User: Here is the target, a putative pre-16S rRNA nuclease from Acidobacteriota: MRALGIDFGERRIGVAISDPEGSYALPSESLVRTDDASALAAIAAIAQRENIAWIVVGEPLRSDGSAGPPAVRARRFAARLAAASGLPVETIDETLTSREADHRLREAGVPPARRKERRDALAAQLLLQEALDRHRSRPA

Here is the starting minibinder, 66 residues long: SDEEIARSLRDLFERSYDFLMGDDDSDEAFEAVARYVRRTLEEYGSRRDLRIFRRVLRELRRERRQ

Predicted starting complex, target first:
């Protein structure tokens, strides 16, 4: 069953989608964040078109594990997305995923010109992959 | 099965390629995507996934020469 990963960023929202079996996350796209209603509608449309079974939203926690304003906004967005899509939505700690995405693009040798707009979708890919890995580790 | 995993890893490679490099068909682009996917498998995949990915890469390289 397919899953969708969301990197809820300040200016952009990264989107990743799993393979049909839910084994590996693929980067999909980056959305410009103009307002939450438009973002929710766009993500819900993707979820319906791709037959998504569940969604994970990144939650940027502080280093001590506490939730600051960005994490609270992500939780609120996740709740609204669940209502808009009718799908299960969970959150996952995404501390440092954007920095890690940039690091992986650099390590791989992706040209600098290709990195900026891909960073958000790759951050979404990383958090989705972590969620998929956790789901595979659950007892049947 | 190994064959189901191989199909998934090929799809992962090809979609990552399209996203990261688009129509760039250079050897440099291919190897960048290979490194990117390998890094994901090193962190989230199994030893089995890495072994199968090495086979997938050999097949993809062979196809490039044709």
């Amino acid at each position: 069953m397919r899953a969708l990963g969301i990197d809820f960023g300040e200016r952009r929202i990264g989107v990743a989608i799993s393979d049909p079996e839910g084994s590996y996350a693929l980067p999909s796209e980056s959305l410009v964040r103009t307002d939450d209603a438009s973002a929710l509608a766009a993500i819900a449309a993707i979820a319906q078109r791709e037959n998504i079974a569940w969604i994970v939203v990144g939650e940027p926690l502080r280093s001590d594990g506490s939730a600051g304003p960005p994490a609270v906004r992500a939780r609120r967005f996740a709740a609204r997305l669940a209502a808009a899509s009718g799908l299960p939505v969970e959150t996952i700690d995404e501390t440092l995923t954007s920095r890690e995405a940039d690091h992986r693009l650099r390590e791989a040798g992706v040209p600098p010109a290709r990195r900026k707009e891909r960073r958000d979708a790759l951050a979404a890919q990383l958090l989705l992959q972590e969620a998929l890995d956790r789901h595979r580790s659950r007892p049947a | 099965s190994d064959e189901e995993i191989a199909r998934s890893l090929r799809d992962l490679f090809e979609r990552s390629y399209d996203f990261l490099m688009g129509d760039d068909d250079s050897d440099e682009a291919f190897e960048a995507v290979a490194r990117y996917v390998r890094r994901t498998l090193e962190e989230y995949g199994s030893r089995r996934d890495l072994r199968i990915f090495r086979r997938v890469l050999r097949e993809l390289r062979r196809e490039r020469r044709q």

Where does it sit?

Expert: Its three helices meet a target surface formed by loop residue Tyr24, a strand carrying Leu26 and Pro27, and helices bearing Arg104, Arg114, Arg118, Leu122 and Gln129. None of these binders has been made or assayed; all structures and outcomes are computed.

User: Binder Phe19 rests against target Pro27, Arg118, Ala121 and Leu122. Is Phe19Ile expected to be affinity-enhancing or affinity-reducing?

Expert: Expected to be neither, so the starting design remains the current lead. Isoleucine keeps the packing against target Pro27 and Ala121 and a backbone hydrogen bond to Arg118, which may be enough.

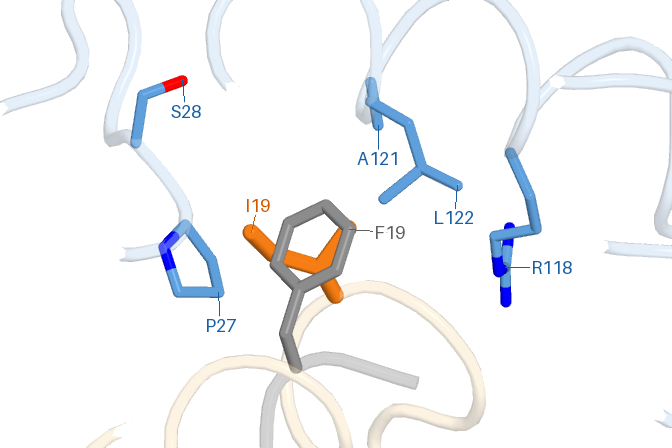
Phe19Ile, with the old side chain in gray, the new one in orange, and target residues including Pro27, Arg118 and Ala121 in blue. The close-ups each come from a single predicted structure, whose polar contacts are dashed; the text counts only contacts that most of the models share.

User: Hypothetically, would Phe19Ala, removing that same ring, make this binder worse or better at binding?

Expert: Neither, by prediction, and the lead stands. Alanine only grazes target Pro27 and Arg118, suggesting that the ring adds little in this design.

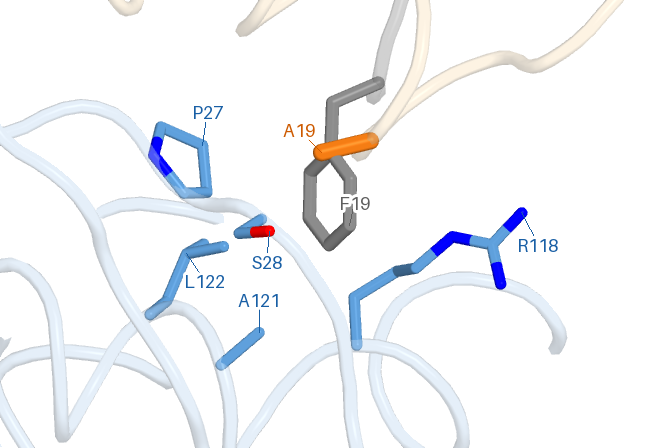
Phe19Ala beside target Pro27, Arg118 and Leu122.

User: Binder Glu43 forms a salt bridge with target Arg104 but lies near the like-charged Glu100. Does Glu43Lys improve recognition?

Expert: No; predicted recognition is unaffected, so glutamate stays. Lysine finds no lasting partner, while binder Thr40 gains a hydrogen bond to target Arg104. Losing both an attraction and a repulsion may roughly balance out.

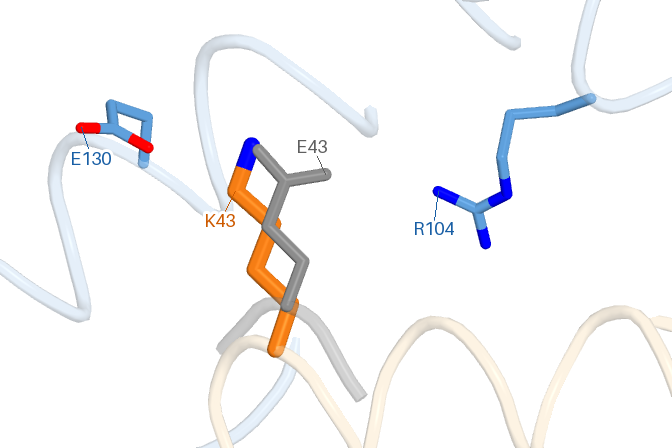
Glu43Lys with target Arg104 and Glu130.

User: Binder Thr40 only brushes target Arg104 and Gln129. Does Thr40Phe weaken or strengthen the association?

Expert: It strengthens it greatly in the predictions, and this becomes the current lead. The ring lies against target Gln125, Leu126 and Gln129, probably burying helix surface that threonine cannot reach. Other contacts shift too: binder Ser8 meets target Tyr24, while binder Tyr36 stops packing against target Gln125.

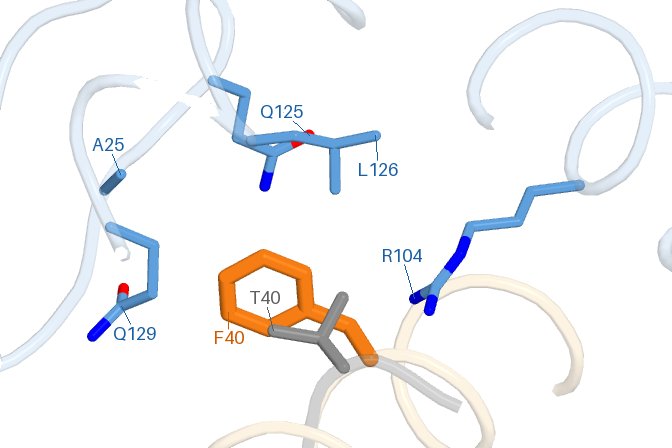
Thr40Phe with target Gln125, Leu126 and Gln129.

User: Binder Glu4 has no steady contact, while Leu20 touches target Leu122 and hydrogen-bonds through its backbone to Arg118. Can you tell me whether Glu4Arg plus Leu20Ile improves or worsens binding?

Expert: It improves predicted binding, and both mutations join the lead. Arginine reaches target Glu21, and isoleucine adds target Leu105 and Val110 to leucine's contacts. A closer hydrophobic fit is plausible, as is charge attraction, but this round cannot divide the credit.

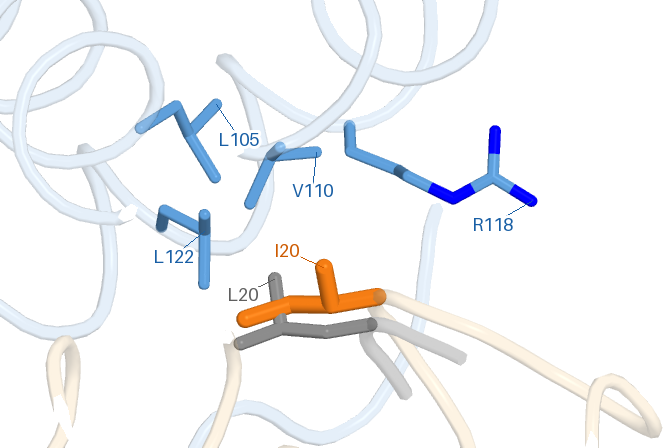
Leu20Ile among target Leu105, Val110, Arg118 and Leu122.

User: Binder Leu12 leans on target Leu26, and binder Ile20 occupies that hydrophobic patch. Leu12Ala with Ile20Thr: good idea or bad idea for binding?

Expert: Bad idea; predicted binding drops sharply, and neither is kept. The binder cannot be placed reliably, so there are no new contacts to describe. Both mutations remove nonpolar surface, and either could be responsible.

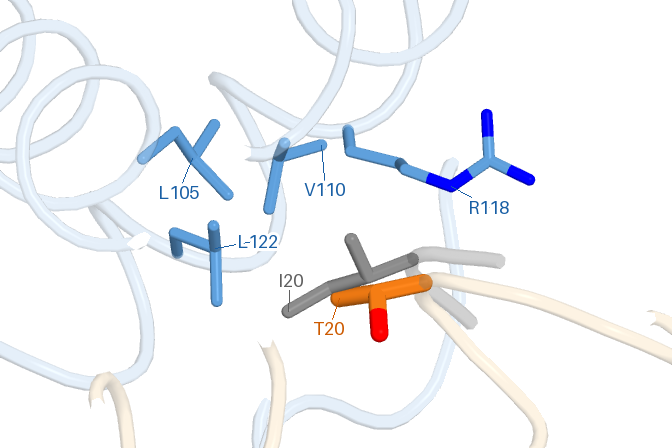
Ile20Thr with target Leu105, Val110 and Leu122.

User: Binder Ser16 just grazes target Pro27. Is Ser16Met expected to enhance or reduce affinity?

Expert: Expected to reduce it, so serine stays. Methionine reaches target Pro27 and Gln125, but binder Ile20 loses target Leu122, and binder Ser8 loses a hydrogen bond to target Asp19. The extra bulk may displace other parts of the helix.

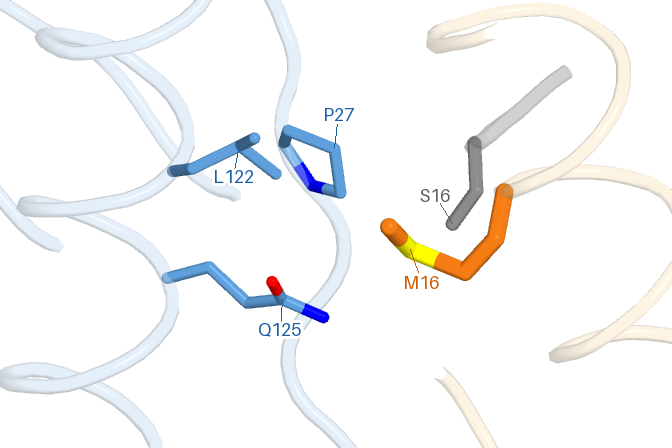
Ser16Met near target Pro27, Leu122 and Gln125.

User: Binder Arg4 touches target Glu21, and binder Tyr44 covers target Leu126 and Gln129. Would Arg4His with Tyr44Lys make binding worse or better?

Expert: Worse, as modelled, and the lead is unchanged. Histidine hardly reaches target Glu21. Lysine touches target Tyr24 and Gln129 and forms a salt bridge with Asp133, but leaves Leu126. Lost packing at either position may outweigh the new charge pair.

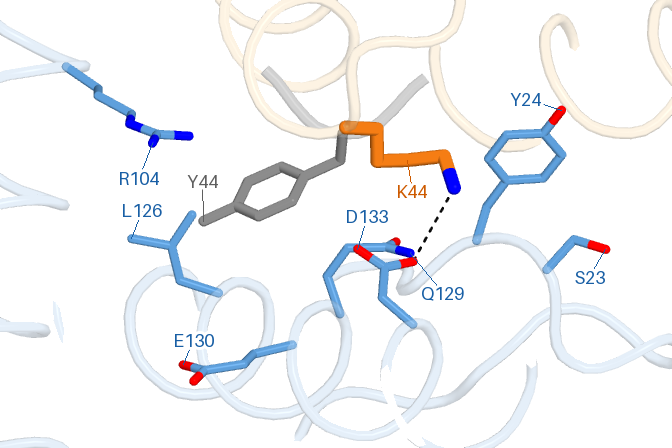
Tyr44Lys with target Tyr24, Leu126, Gln129 and Asp133.

User: Binder Asp11 lies against target Leu26, and binder Glu43 now simply rests against target Arg104. Do Asp11Leu and Glu43Tyr together improve recognition?

Expert: No; computed recognition is about the same, and neither is carried forward. Each new side chain keeps its predecessor's partner, so the added hydrophobic surface apparently finds little more to cover.

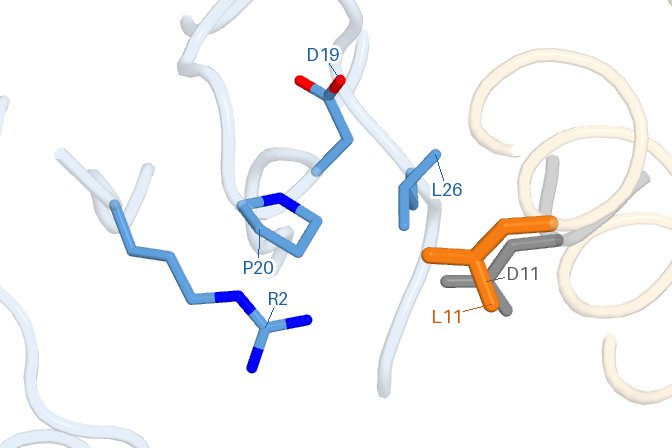
Asp11Leu near target Arg2, Asp19 and Leu26.

User: Binder Ile20 nestles among target Leu105, Val110 and Leu122. Does Ile20Asn weaken or strengthen the association?

Expert: It is predicted to weaken it severely, so isoleucine stays. Asparagine gives up that packing, and the backbone hydrogen bond moves from target Arg118 to Arg114. A polar amide is probably a poor match for these aliphatic side chains, which cannot replace its hydrogen bonds to water.

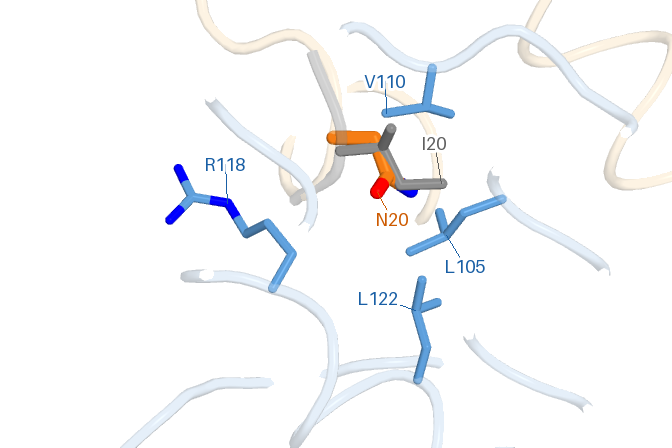
Ile20Asn among target Leu105, Val110, Arg118 and Leu122.

User: Binder Met21 touches target Pro111 and Arg114, with a backbone hydrogen bond to the latter. Can you tell me whether Met21Asp improves or worsens binding?

Expert: It worsens predicted binding, and methionine is retained. Aspartate forms a salt bridge with target Arg114, but methionine's contacts disappear, and neighbouring binder Ile20 loses target Val110 and Leu122. The charge pair seems not to repay the lost packing.

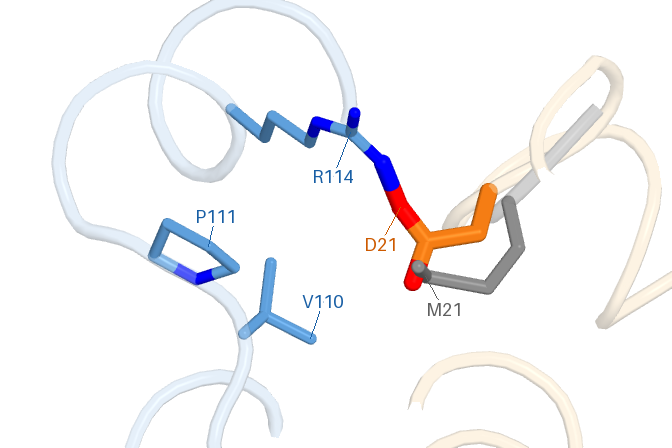
Met21Asp beside target Val110, Pro111 and Arg114.

User: Binder Glu43 still rests against target Arg104. Glu43Asp: good idea or bad idea?

Expert: Good idea; predicted affinity rises, making this the current lead. Aspartate forms a salt bridge with target Arg104, despite nearby Glu100. The shorter side chain may hold its charge in place more readily. The bridge alone is an incomplete explanation, since losing it with lysine looks neutral in the starting design.

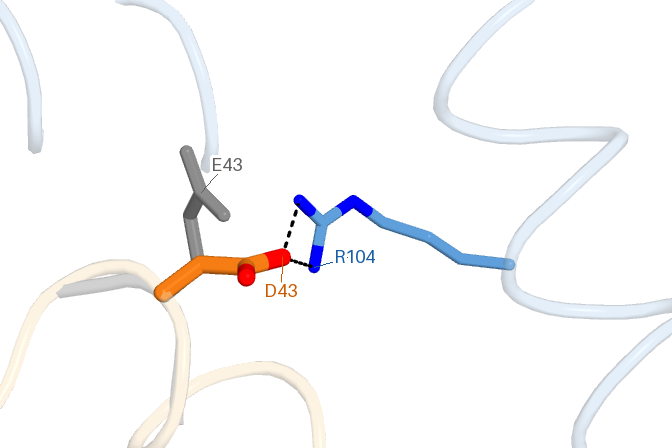
Glu43Asp with target Arg104.

User: Binder Tyr44 lies across target Leu126 and Gln129. Is Tyr44Asn expected to be affinity-enhancing or affinity-reducing?

Expert: Expected to be reducing, so tyrosine stays. Asparagine keeps target Gln129 but, like lysine, loses Leu126. That suggests the ring is useful for covering the leucine.

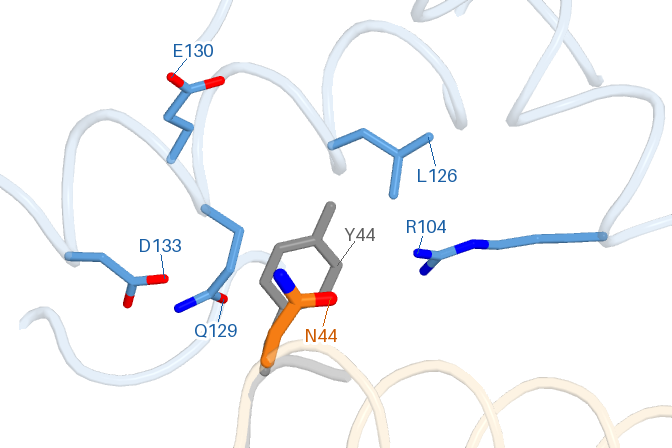
Tyr44Asn with target Leu126, Gln129 and Asp133.

User: Binder Ser16 skims target Pro27, while binder Asp49 packs against and hydrogen-bonds to target Tyr24. Hypothetically, would Ser16Leu with Asp49Leu make binding worse or better?

Expert: Much worse, by prediction, and both are dropped. The leucines touch target Pro27 and Tyr24 respectively, but the hydrogen bond is gone. Binder Arg4 and Ser8 also lose target Glu21 and Asp19. Crowding at position 16, losing the carboxylate at 49, or both could account for it.

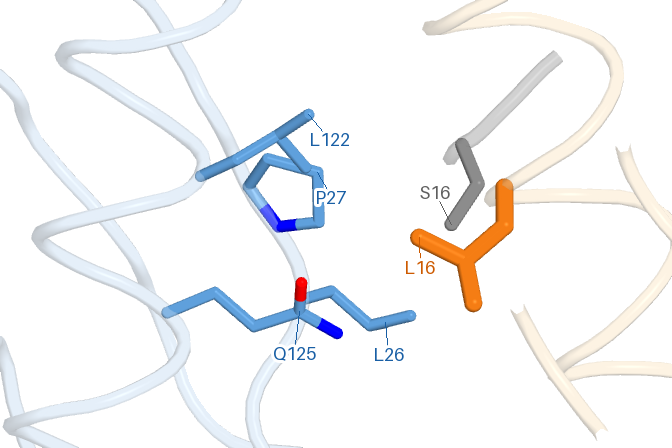
Ser16Leu near target Leu26, Pro27, Leu122 and Gln125.

User: In the current lead, binder Phe19 touches target Glu29, Ser30, Arg118, Ala121 and Leu122. Does Phe19Ile confer improved recognition here?

Expert: Yes, modelled recognition improves, and the mutation joins the lead. Isoleucine sits against target Pro27, Ser28, Arg118 and Ala121, keeping the backbone hydrogen bond to Arg118, while binder Asp24 gains a salt bridge with target Arg114. The same mutation looks neutral in the starting design, so the intervening changes may seat the helix in a way that suits a compact side chain.

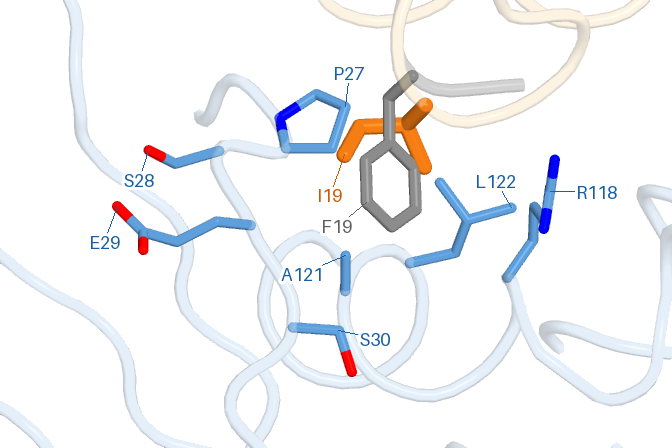
Phe19Ile with target Pro27, Ser28, Arg118 and Ala121.

User: Binder Asp11 contacts target Leu26. Does Asp11Ser weaken or strengthen the association?

Expert: It does neither in the predictions, so aspartate remains. Serine scarcely reaches target Leu26, and binder Arg15 gains a hydrogen bond to target Ser28. Together with the leucine round, this suggests a tolerant position.

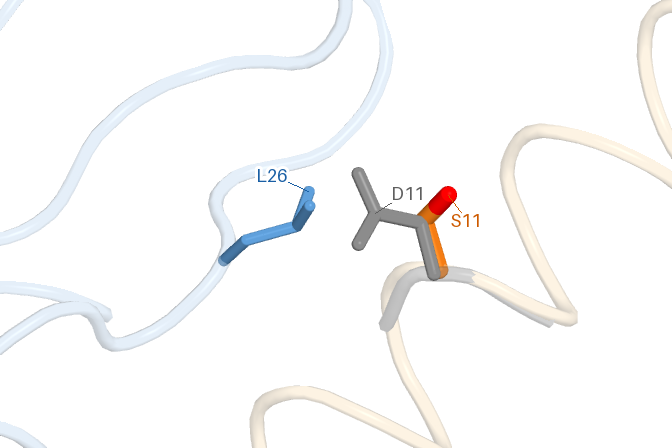
Asp11Ser beside target Leu26.

User: Binder Asp49 has its packing and hydrogen bond with target Tyr24. Can you tell me whether Asp49Lys improves or worsens binding?

Expert: It worsens predicted binding greatly, and aspartate stays. Lysine makes both kinds of contact with target Tyr24, so the local contacts do not explain the drop. Binder Arg4, Ser8 and Asp11 lose packing against target Glu21, Asp19 and Leu26, hinting that the charge reversal shifts the first helix.

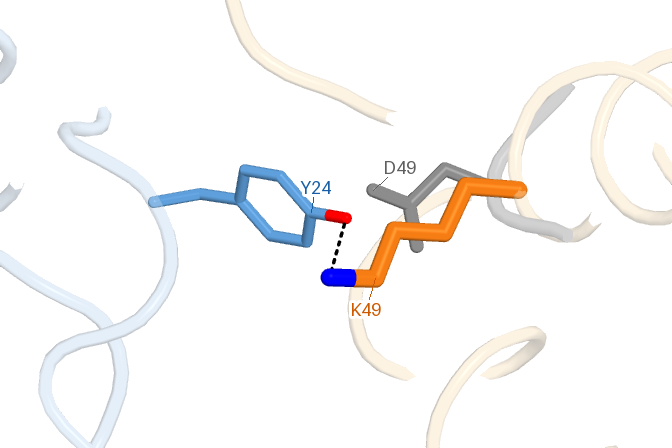
Asp49Lys beside target Tyr24.

User: Binder Ile19 meets target Pro27, Ser28, Arg118 and Ala121, and binder Tyr44 meets target Leu126 and Gln129. Ile19Trp with Tyr44Leu: good idea or bad idea?

Expert: Bad idea; expected binding drops, and neither is kept. Tryptophan leaves target Ser28 and spreads onto Glu29, Ser30 and Leu122, while leucine trades target Leu126 for Tyr24. Uncovering Leu126 fits the other results at binder position 44, though tryptophan's bulk may also contribute.

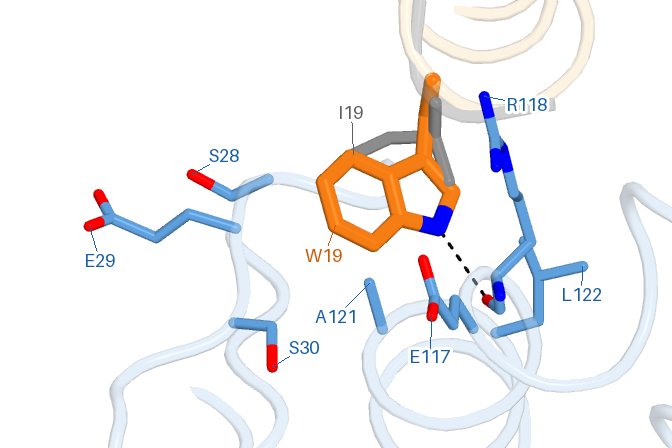
Ile19Trp with target Glu29, Ser30, Arg118 and Leu122.

User: Which design comes out best overall?

Expert: The one carrying Glu4Arg, Phe19Ile, Leu20Ile, Thr40Phe and Glu43Asp. It is predicted to bind far better than the start, with a confidently modelled interface.

Its sequence is: SDERIARSLRDLFERSYDIIMGDDDSDEAFEAVARYVRRFLEDYGSRRDLRIFRRVLRELRRERRQ

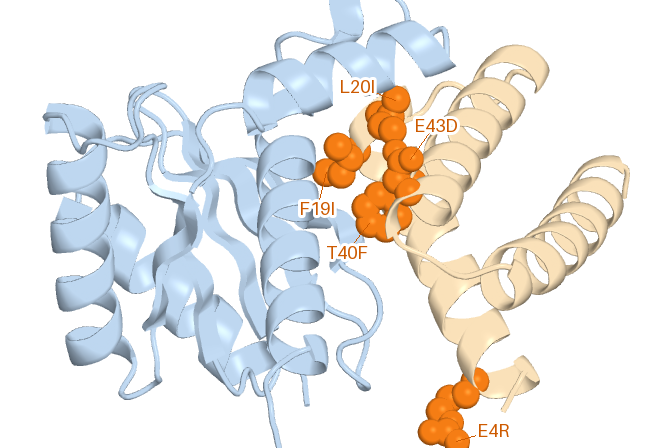
The whole final complex, with the target in pale blue, the binder in pale orange and the side chains that differ from the start as orange spheres.

User: What does this target want from a binder?

Expert: The predictions favor well-fitted hydrophobic side chains against the target's helices. That means phenylalanine at binder position 40 and tyrosine at 44, both over target Leu126 and Gln129, and isoleucine at 20 among target Leu105, Val110 and Leu122. Methionine is preferred to aspartate at 21, and isoleucine helps at 19 once the other mutations are present.

Around that packing, they favor aspartate at binder position 43, facing target Arg104, and at 49, facing target Tyr24, with a small residue at 16. Binder Arg4 and Leu12 may contribute, though neither is varied alone, while position 11 looks permissive.

They disfavor polar residues at binder position 20, bulk at 16, losing the ring at 44 and reversing the charge at 49. A new salt bridge is no assurance of better predicted binding when hydrophobic packing is lost along with it.